An antibody approaching this site on the head-tail joining protein of Rhizorhabdus faces a mixed chemical problem. Short strands and loops place nonpolar groups beside acidic and basic side chains, and covering the former risks stripping water from the latter. Computation, rather than measurement, supplies every structure described here and every judgement of whether binding rises, falls or holds.

The target sequence is: MTDPFSFGIGVLFRDAASIPATFHAGGSGAGLPVRVIRSQPDQLVGFGDGDIVMATNLLDIQRSDIADPVTGDEVQLYLNDLRTVPGDRLRLAGQGRLDEEGLTWRCPAEPV

The starting antibody Fv is: VH: EVQLVESGGGLIQPGGSLRLSCVVSGFTVSDYAMSWIRQAPGKGLEWVSVIWDNGNTYYADSVKGRFTISRDSSQNTLYLQMNSLRAEDTAVYYCARGPFIFDAWGQGTLVTVSS VL: DIQMTQSPSPLSASVGDRVTITCQASQDIRAALNWYQQKPGKAPKLLIHDADKLEAGVPSRFSGSGSGTDFTFTISSLQPEDIATYYCQQGRTYPLTFGGGTKVEIK

Predicted complex (target, then binder):
Amino acid sequence: MTDPFSFGIGVLFRDAASIPATFHAGGSGAGLPVRVIRSQPDQLVGFGDGDIVMATNLLDIQRSDIADPVTGDEVQLYLNDLRTVPGDRLRLAGQGRLDEEGLTWRCPAEPV
Amino acid sequence: EVQLVESGGGLIQPGGSLRLSCVVSGFTVSDYAMSWIRQAPGKGLEWVSVIWDNGNTYYADSVKGRFTISRDSSQNTLYLQMNSLRAEDTAVYYCARGPFIFDAWGQGTLVTVSS
Amino acid sequence: DIQMTQSPSPLSASVGDRVTITCQASQDIRAALNWYQQKPGKAPKLLIHDADKLEAGVPSRFSGSGSGTDFTFTISSLQPEDIATYYCQQGRTYPLTFGGGTKVEIK
């Protein structure tokens, strides 16, 4: 069942700003097809209870795709929707932060 | 131009073994996830196995423990080793490129398992 | 495992008709639904991926829609060369599964 807000979030993750990817729990396995939004901040990023994390990447991951992303999970990005042209592979440096509506994780990540 | 060509099918008795080959051109076999998909005569499509570009493999439950997917980058070839064959393994076997979406297919090779 | 249910099967239509095939997944697969065309004696050919994205070179009379569990494939004006069996396939999770197919015939 899709409410209008959840439908709207789903549209953002289907847009050109999102990247086709696979999610690999613990960095292994076949992966689950997802779409993520990537940001590359050029500065230190704070998370949680005042910890500062040096992250070259932030990944937005829909909670409906991945309920509980954790440190060590990996995301393989692709250049195309068919996932036949691999791009960067990133390892999550932490679970990160949920948005205000509890729908999207923003996770720090580093290149593998 | 992307091409996939299967070979190695034939008639075999139950309990026998066959090795299927899929020679690819237009791309390097180890740079992509590659899959085997089969179709029993007059029936629908059934996914069999995948090998990912990082070498990880997965199998349908019906073939797990009996079939092994592999590849050889130097010959640009995907393989399916099929052991302990059963009558229900009778099908046309297609190799296809992709982990979830199959954008290129070979024309298939027929495996018949019959007494 | 995710079961994929296709209907109708078979389907007869006249040249020029709008043809609609439906596919239902037993679980939410987002938009991870692909459509293939298979002509007799040939390998399947990818027409549509991720519910509504038309593969390059595929005529615009083919389209797809849906998300979640309910998906639709449409041929806006059936042509003689469209005689084939059409399969949906979920690409969300292993094992990957196909619908039972819809054989489209000219009446």

Numbering is sequential along each chain. Binder residues are marked heavy or light, and unmarked residues belong to the target. Each candidate derives from the running best, initially the starting design.

The first candidate, heavy F100Y, adds a hydroxyl to a CDR-H3 ring that rests against T22, P33 and R83. The variant shows poorer predicted binding and is set aside. The tyrosine cannot be placed with confidence, so a penalty for burying its hydroxyl is only a conjecture.

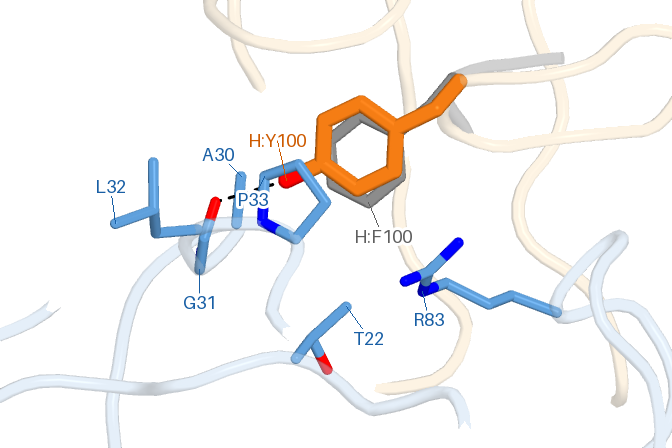
Heavy F100Y near T22, P33 and R83, with the old side chain gray, the new one orange and target residues blue. Throughout, dashed lines are the polar contacts of just the one model drawn; the text goes by what most predictions agree on, which may be fewer bonds.

Light A32Y enlarges a CDR-L1 alanine that has no stable contact with the target. The mutation is predicted to strengthen binding and enters the running best. The tyrosine lies against P33 and hydrogen-bonds to its backbone and to D65, while heavy W52 gains contact with G31 and heavy F100 with L32. A ring with a polar tip plausibly suits this junction of proline and carboxylate.

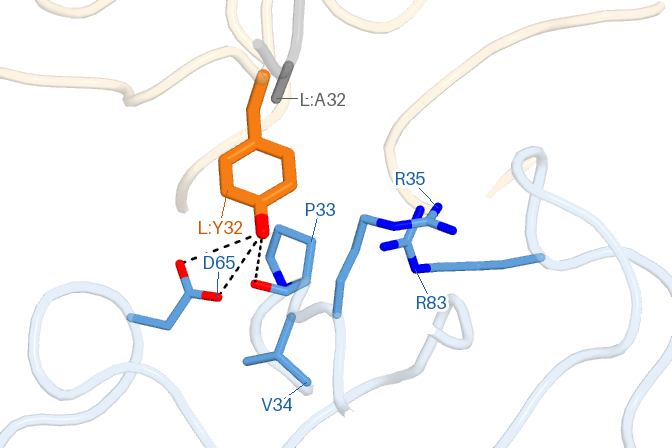
Light A32Y with P33, D65 and R83.

Light R30K shortens a CDR-L1 residue that hydrogen-bonds to Q62 and S64 and forms a salt bridge with D65. In the calculation, this form performs on a par with the running best and is not kept. Lysine loses Q62 but preserves the bonds to S64 and D65, suggesting that either cation serves.

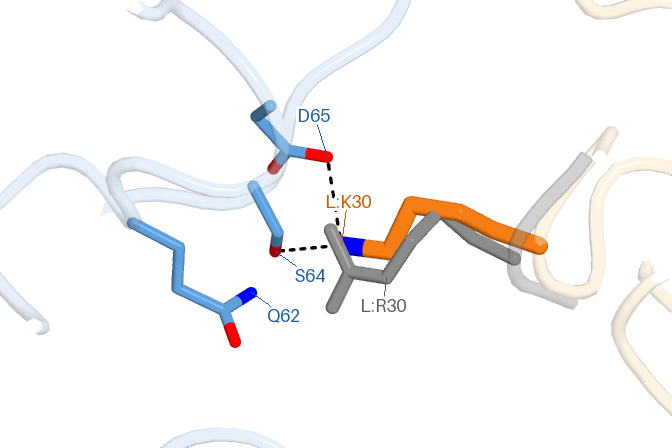
Light R30K beside Q62, S64 and D65.

Light A31D places an acid in CDR-L1, where alanine only grazes R14. Relative to the running best, the modelled association is essentially unaltered, and alanine stays. Aspartate meets R14 more fully but forms no salt bridge, which may be why the opposite charges bring no benefit.

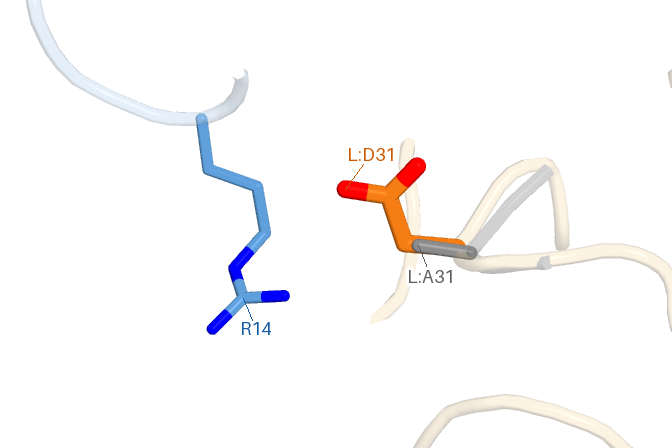
Light A31D beside R14.

Heavy W52S removes a CDR-H2 indole that covers T22, H24, A30 and G31. Predicted engagement is comparable to that of the running best, which stands. Serine retains only A30, while heavy D53 gains a hydrogen bond to Y78 that may offset the lost packing.

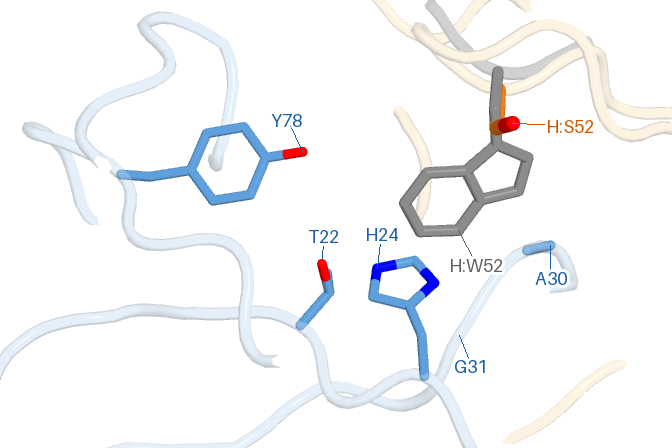
Heavy W52S with T22, H24, A30, G31 and Y78.

Light Y94L exchanges a CDR-L3 ring lying against A30 for a branched side chain. The variant shows about the same computed binding and is not adopted. Leucine scarcely reaches A30, but new hydrogen bonds from heavy Y58 to the backbone of S28 and G29 perhaps compensate.

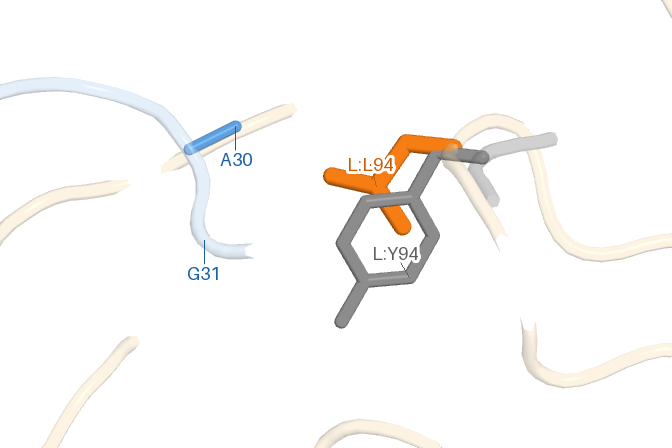
Light Y94L near A30 and G31.

The next candidate is heavy N54K + light R30K + light E55H. The CDR-H2 asparagine has no settled partner, the arginine engages Q62, S64 and D65, and the CDR-L2 glutamate brushes L82. Together the mutations strengthen predicted binding, and all are carried forward. Light K30 holds S64 and D65, light H55 remains marginal at L82, and heavy K54 approaches the similarly charged R89. These contacts do not explain the gain, and although light R30K was neutral alone, no single mutation can be credited.

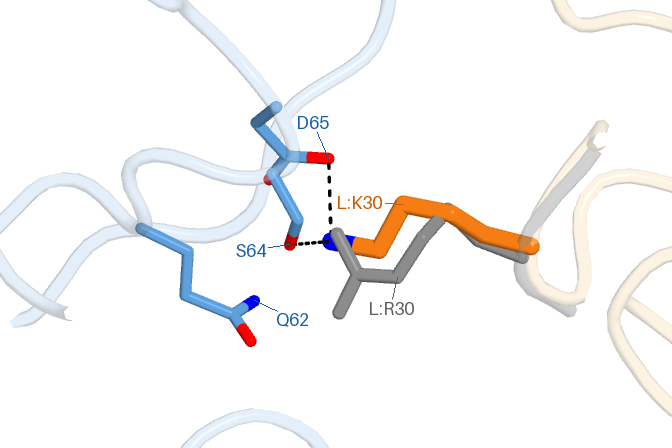
The light R30K component with Q62, S64 and D65.

Heavy I101L moves the branch point of a CDR-H3 side chain in contact with L82. This form is predicted to perform worse than the running best, so isoleucine remains. Leucine still meets L82, and the contacts offer no clear cause for the loss.

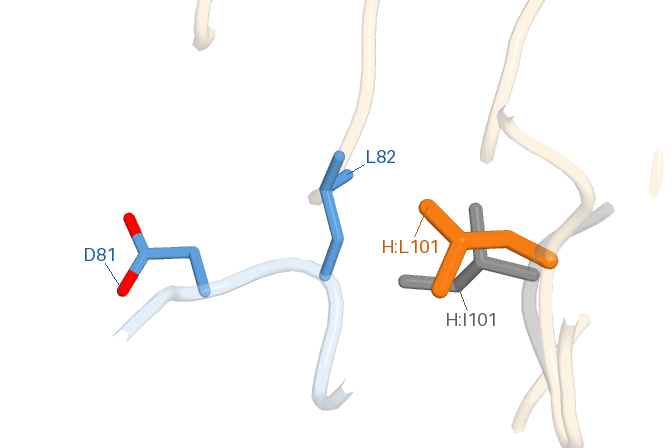
Heavy I101L beside D81 and L82.

Light Y32R substitutes a cation for the tyrosine that links P33 and D65. The modelled association weakens greatly, and the mutation is discarded. Arginine keeps the packing and backbone hydrogen bond at P33, but loses the bond to D65 and lies near R83. Repulsion from that residue probably compounds the loss of the ring.

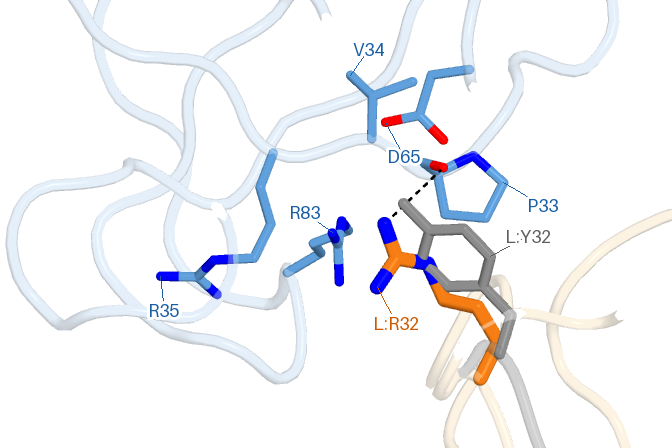
Light Y32R among P33, R35, D65 and R83.

Light Y32E replaces the same tyrosine, again between P33 and D65, with an anion. Predicted engagement is reduced, and tyrosine is retained. Glutamate touches P33 but makes neither hydrogen bond. With both D65 and R83 nearby, the position seems to suit a neutral polar ring better than either charge.

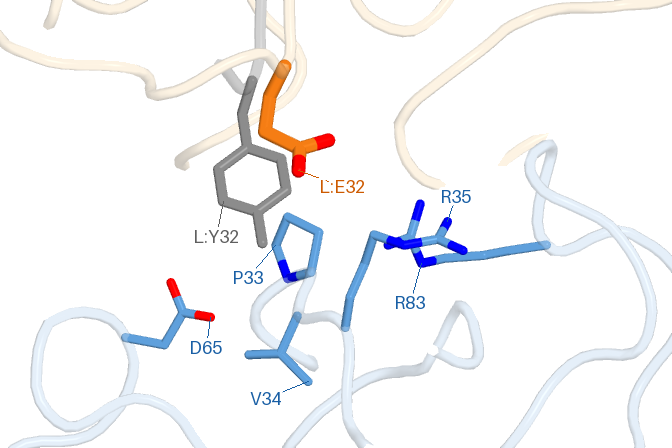
Light Y32E among P33, R35, D65 and R83.

Light R92K alters a CDR-L3 arginine that hydrogen-bonds to the backbone of P33 and D65. The variant shows essentially unchanged predicted binding, and arginine stays. Lysine merely skims L32 and P33, implying that those hydrogen bonds contribute little on balance.

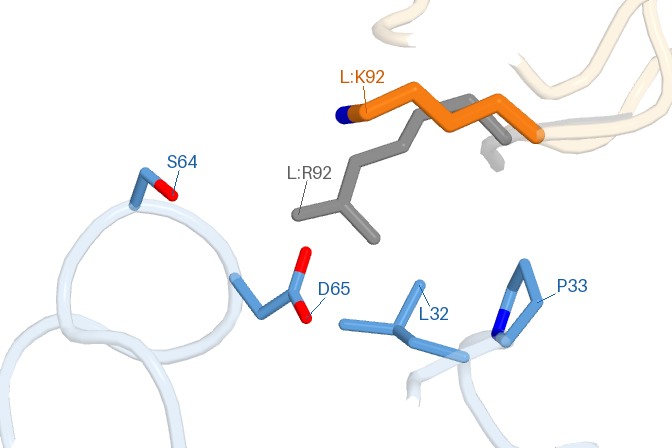
Light R92K with L32, P33, S64 and D65.

Heavy K54N + light K30R + light Y32S reverts the lysine near R89 and the lysine on S64 and D65, and shrinks the tyrosine on P33 and D65. The combination is predicted to weaken binding severely and is dropped. Heavy N54 has no stable partner, light R30 still bonds to S64 and D65, and light S32 hardly reaches P33. Heavy W52 also loses G31, and heavy F100 loses L32. Removal of the ring is a likely contributor, though it cannot be separated from the reversions.

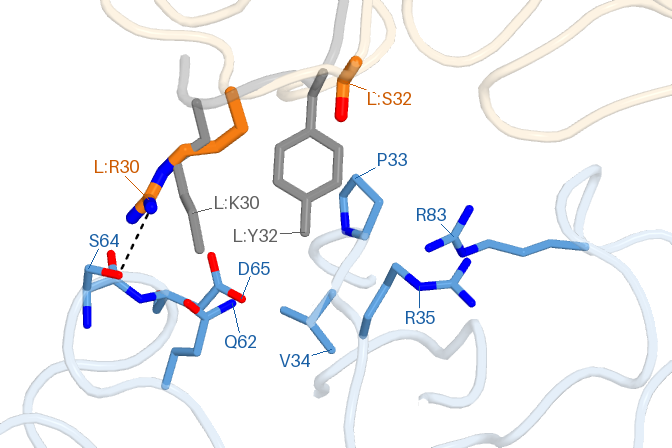
Light K30R + light Y32S with P33, Q62, S64 and D65.

Light G91F introduces a ring at a CDR-L3 glycine that makes only glancing contact with P33. Against the target, this form is computed to perform far better than the running best and replaces it. Phenylalanine settles against P33, and light Y32 now packs against D65 in place of light K30. The ring probably fills vacant space, burying the nonpolar proline without adding a charge.

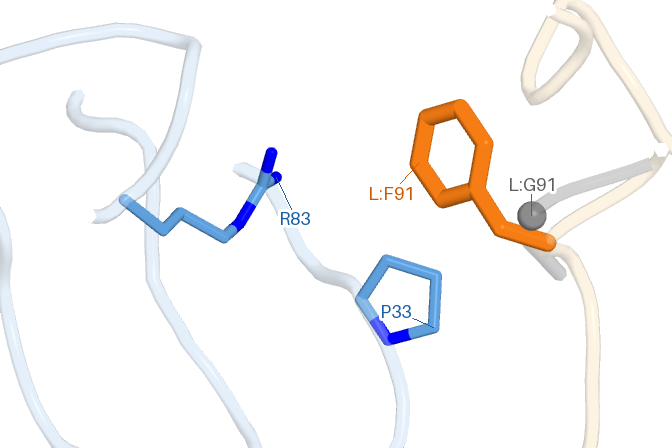
Light G91F beside P33 and R83.

Heavy Y58V + heavy I101V + light F91T shrinks side chains that rest on A30, L82 and P33, respectively. Relative to the running best, the predicted association is much weaker, and none is kept. Heavy V101 still contacts L82, whereas heavy V58 in CDR-H2 and light T91 nearly lose their partners. Reduced nonpolar coverage is a reasonable explanation, but each mutation's share is unresolved.

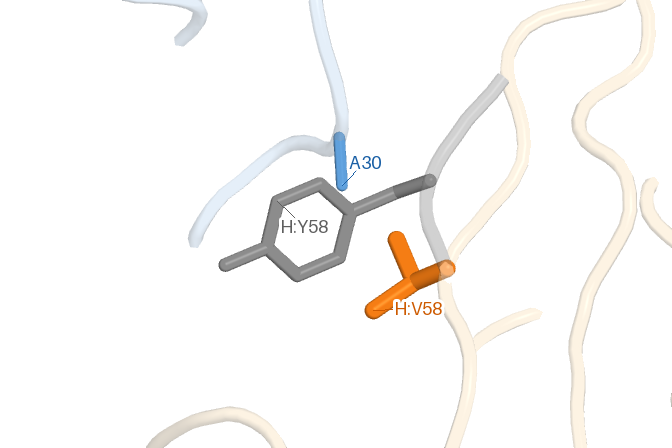
The heavy Y58V component beside A30.

Heavy W52F contracts the indole that spans T22, H24, A30 and G31 and now also hydrogen-bonds to the A30 backbone. Computed engagement falls, so tryptophan remains. Phenylalanine keeps only the packing against A30, although light D52 gains a salt bridge with R14. Size alone is an inadequate explanation, since serine was tolerated in an earlier background. The difference may lie in that background, or in the bond from heavy D53 to Y78 that accompanied serine.

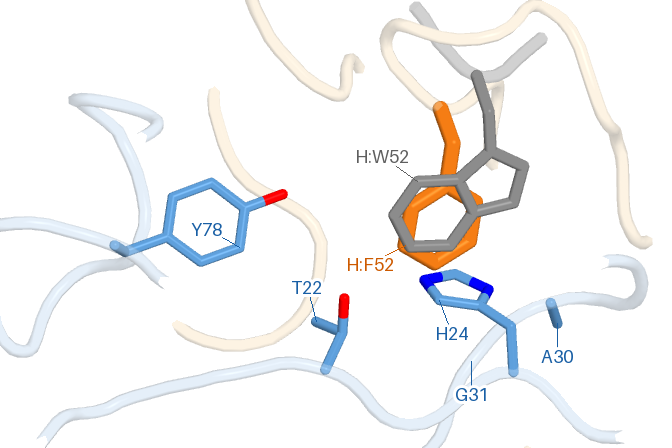
Heavy W52F with T22, H24, A30, G31 and Y78.

Light Y32A restores the original alanine where tyrosine lies against P33 and D65 and hydrogen-bonds to the latter. The variant shows poorer predicted binding and is rejected. Alanine makes no lasting contact, and heavy F100 loses G31 and L32. The tyrosine thus appears to support neighbouring contacts as well as its own, even with light F91 present.

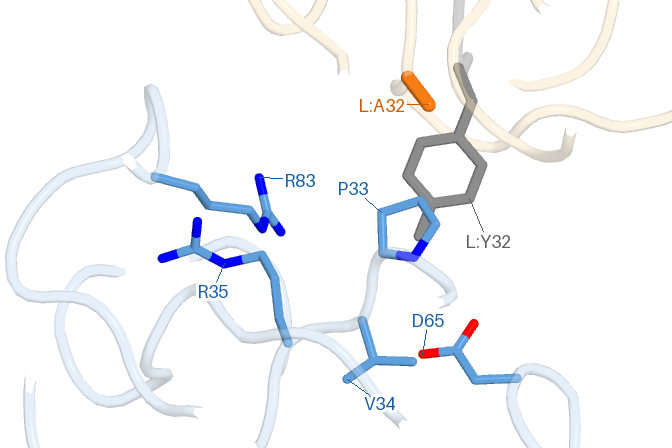
Light Y32A with P33, D65 and R83.

Light Y94F removes the hydroxyl from the ring adjoining A30. The mutation leaves predicted binding about the same and is not adopted. Phenylalanine only brushes A30 and G31, which, like the leucine result, suggests a permissive position.

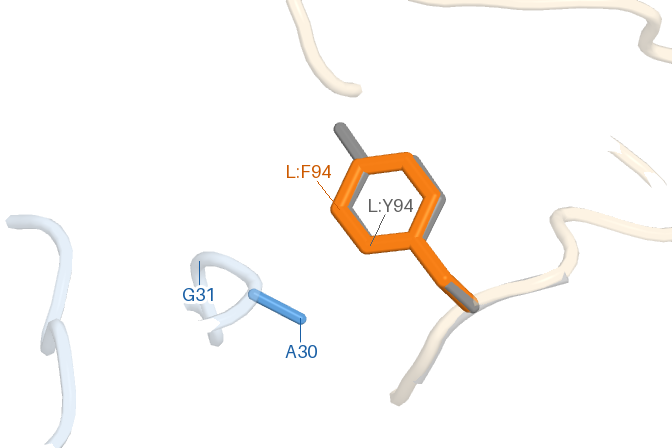
Light Y94F near A30 and G31.

The overall best design carries heavy N54K + light R30K + light A32Y + light E55H + light G91F. It is predicted to bind far better than the starting design, and its interface is modelled with confidence.

Its sequence is: VH: EVQLVESGGGLIQPGGSLRLSCVVSGFTVSDYAMSWIRQAPGKGLEWVSVIWDKGNTYYADSVKGRFTISRDSSQNTLYLQMNSLRAEDTAVYYCARGPFIFDAWGQGTLVTVSS VL: DIQMTQSPSPLSASVGDRVTITCQASQDIKAYLNWYQQKPGKAPKLLIHDADKLHAGVPSRFSGSGSGTDFTFTISSLQPEDIATYYCQQFRTYPLTFGGGTKVEIK

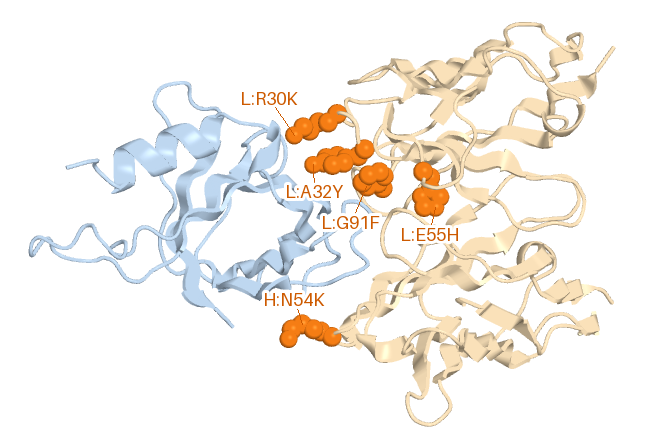
The final complex, with the target pale blue, the binder pale orange and side chains that differ from the start as orange spheres.

Against this target, the predictions chiefly favor aromatic coverage of P33: phenylalanine at light 91, tyrosine at light 32, where it also hydrogen-bonds to D65, and phenylalanine in preference to tyrosine at heavy 100. Around this centre, isoleucine at heavy 101 suits L82 better than leucine does, and either lysine or arginine at light 30 pairs with D65. Heavy W52 and heavy Y58 cover the loop around A30, although serine was once tolerated at the former and the latter was never varied alone. Light 31, 92 and 94 accept the substitutions tried. The predictions disfavor a charged or small residue at light 32, phenylalanine at heavy 52, and the joint trimming of the side chains that cover A30, L82 and P33.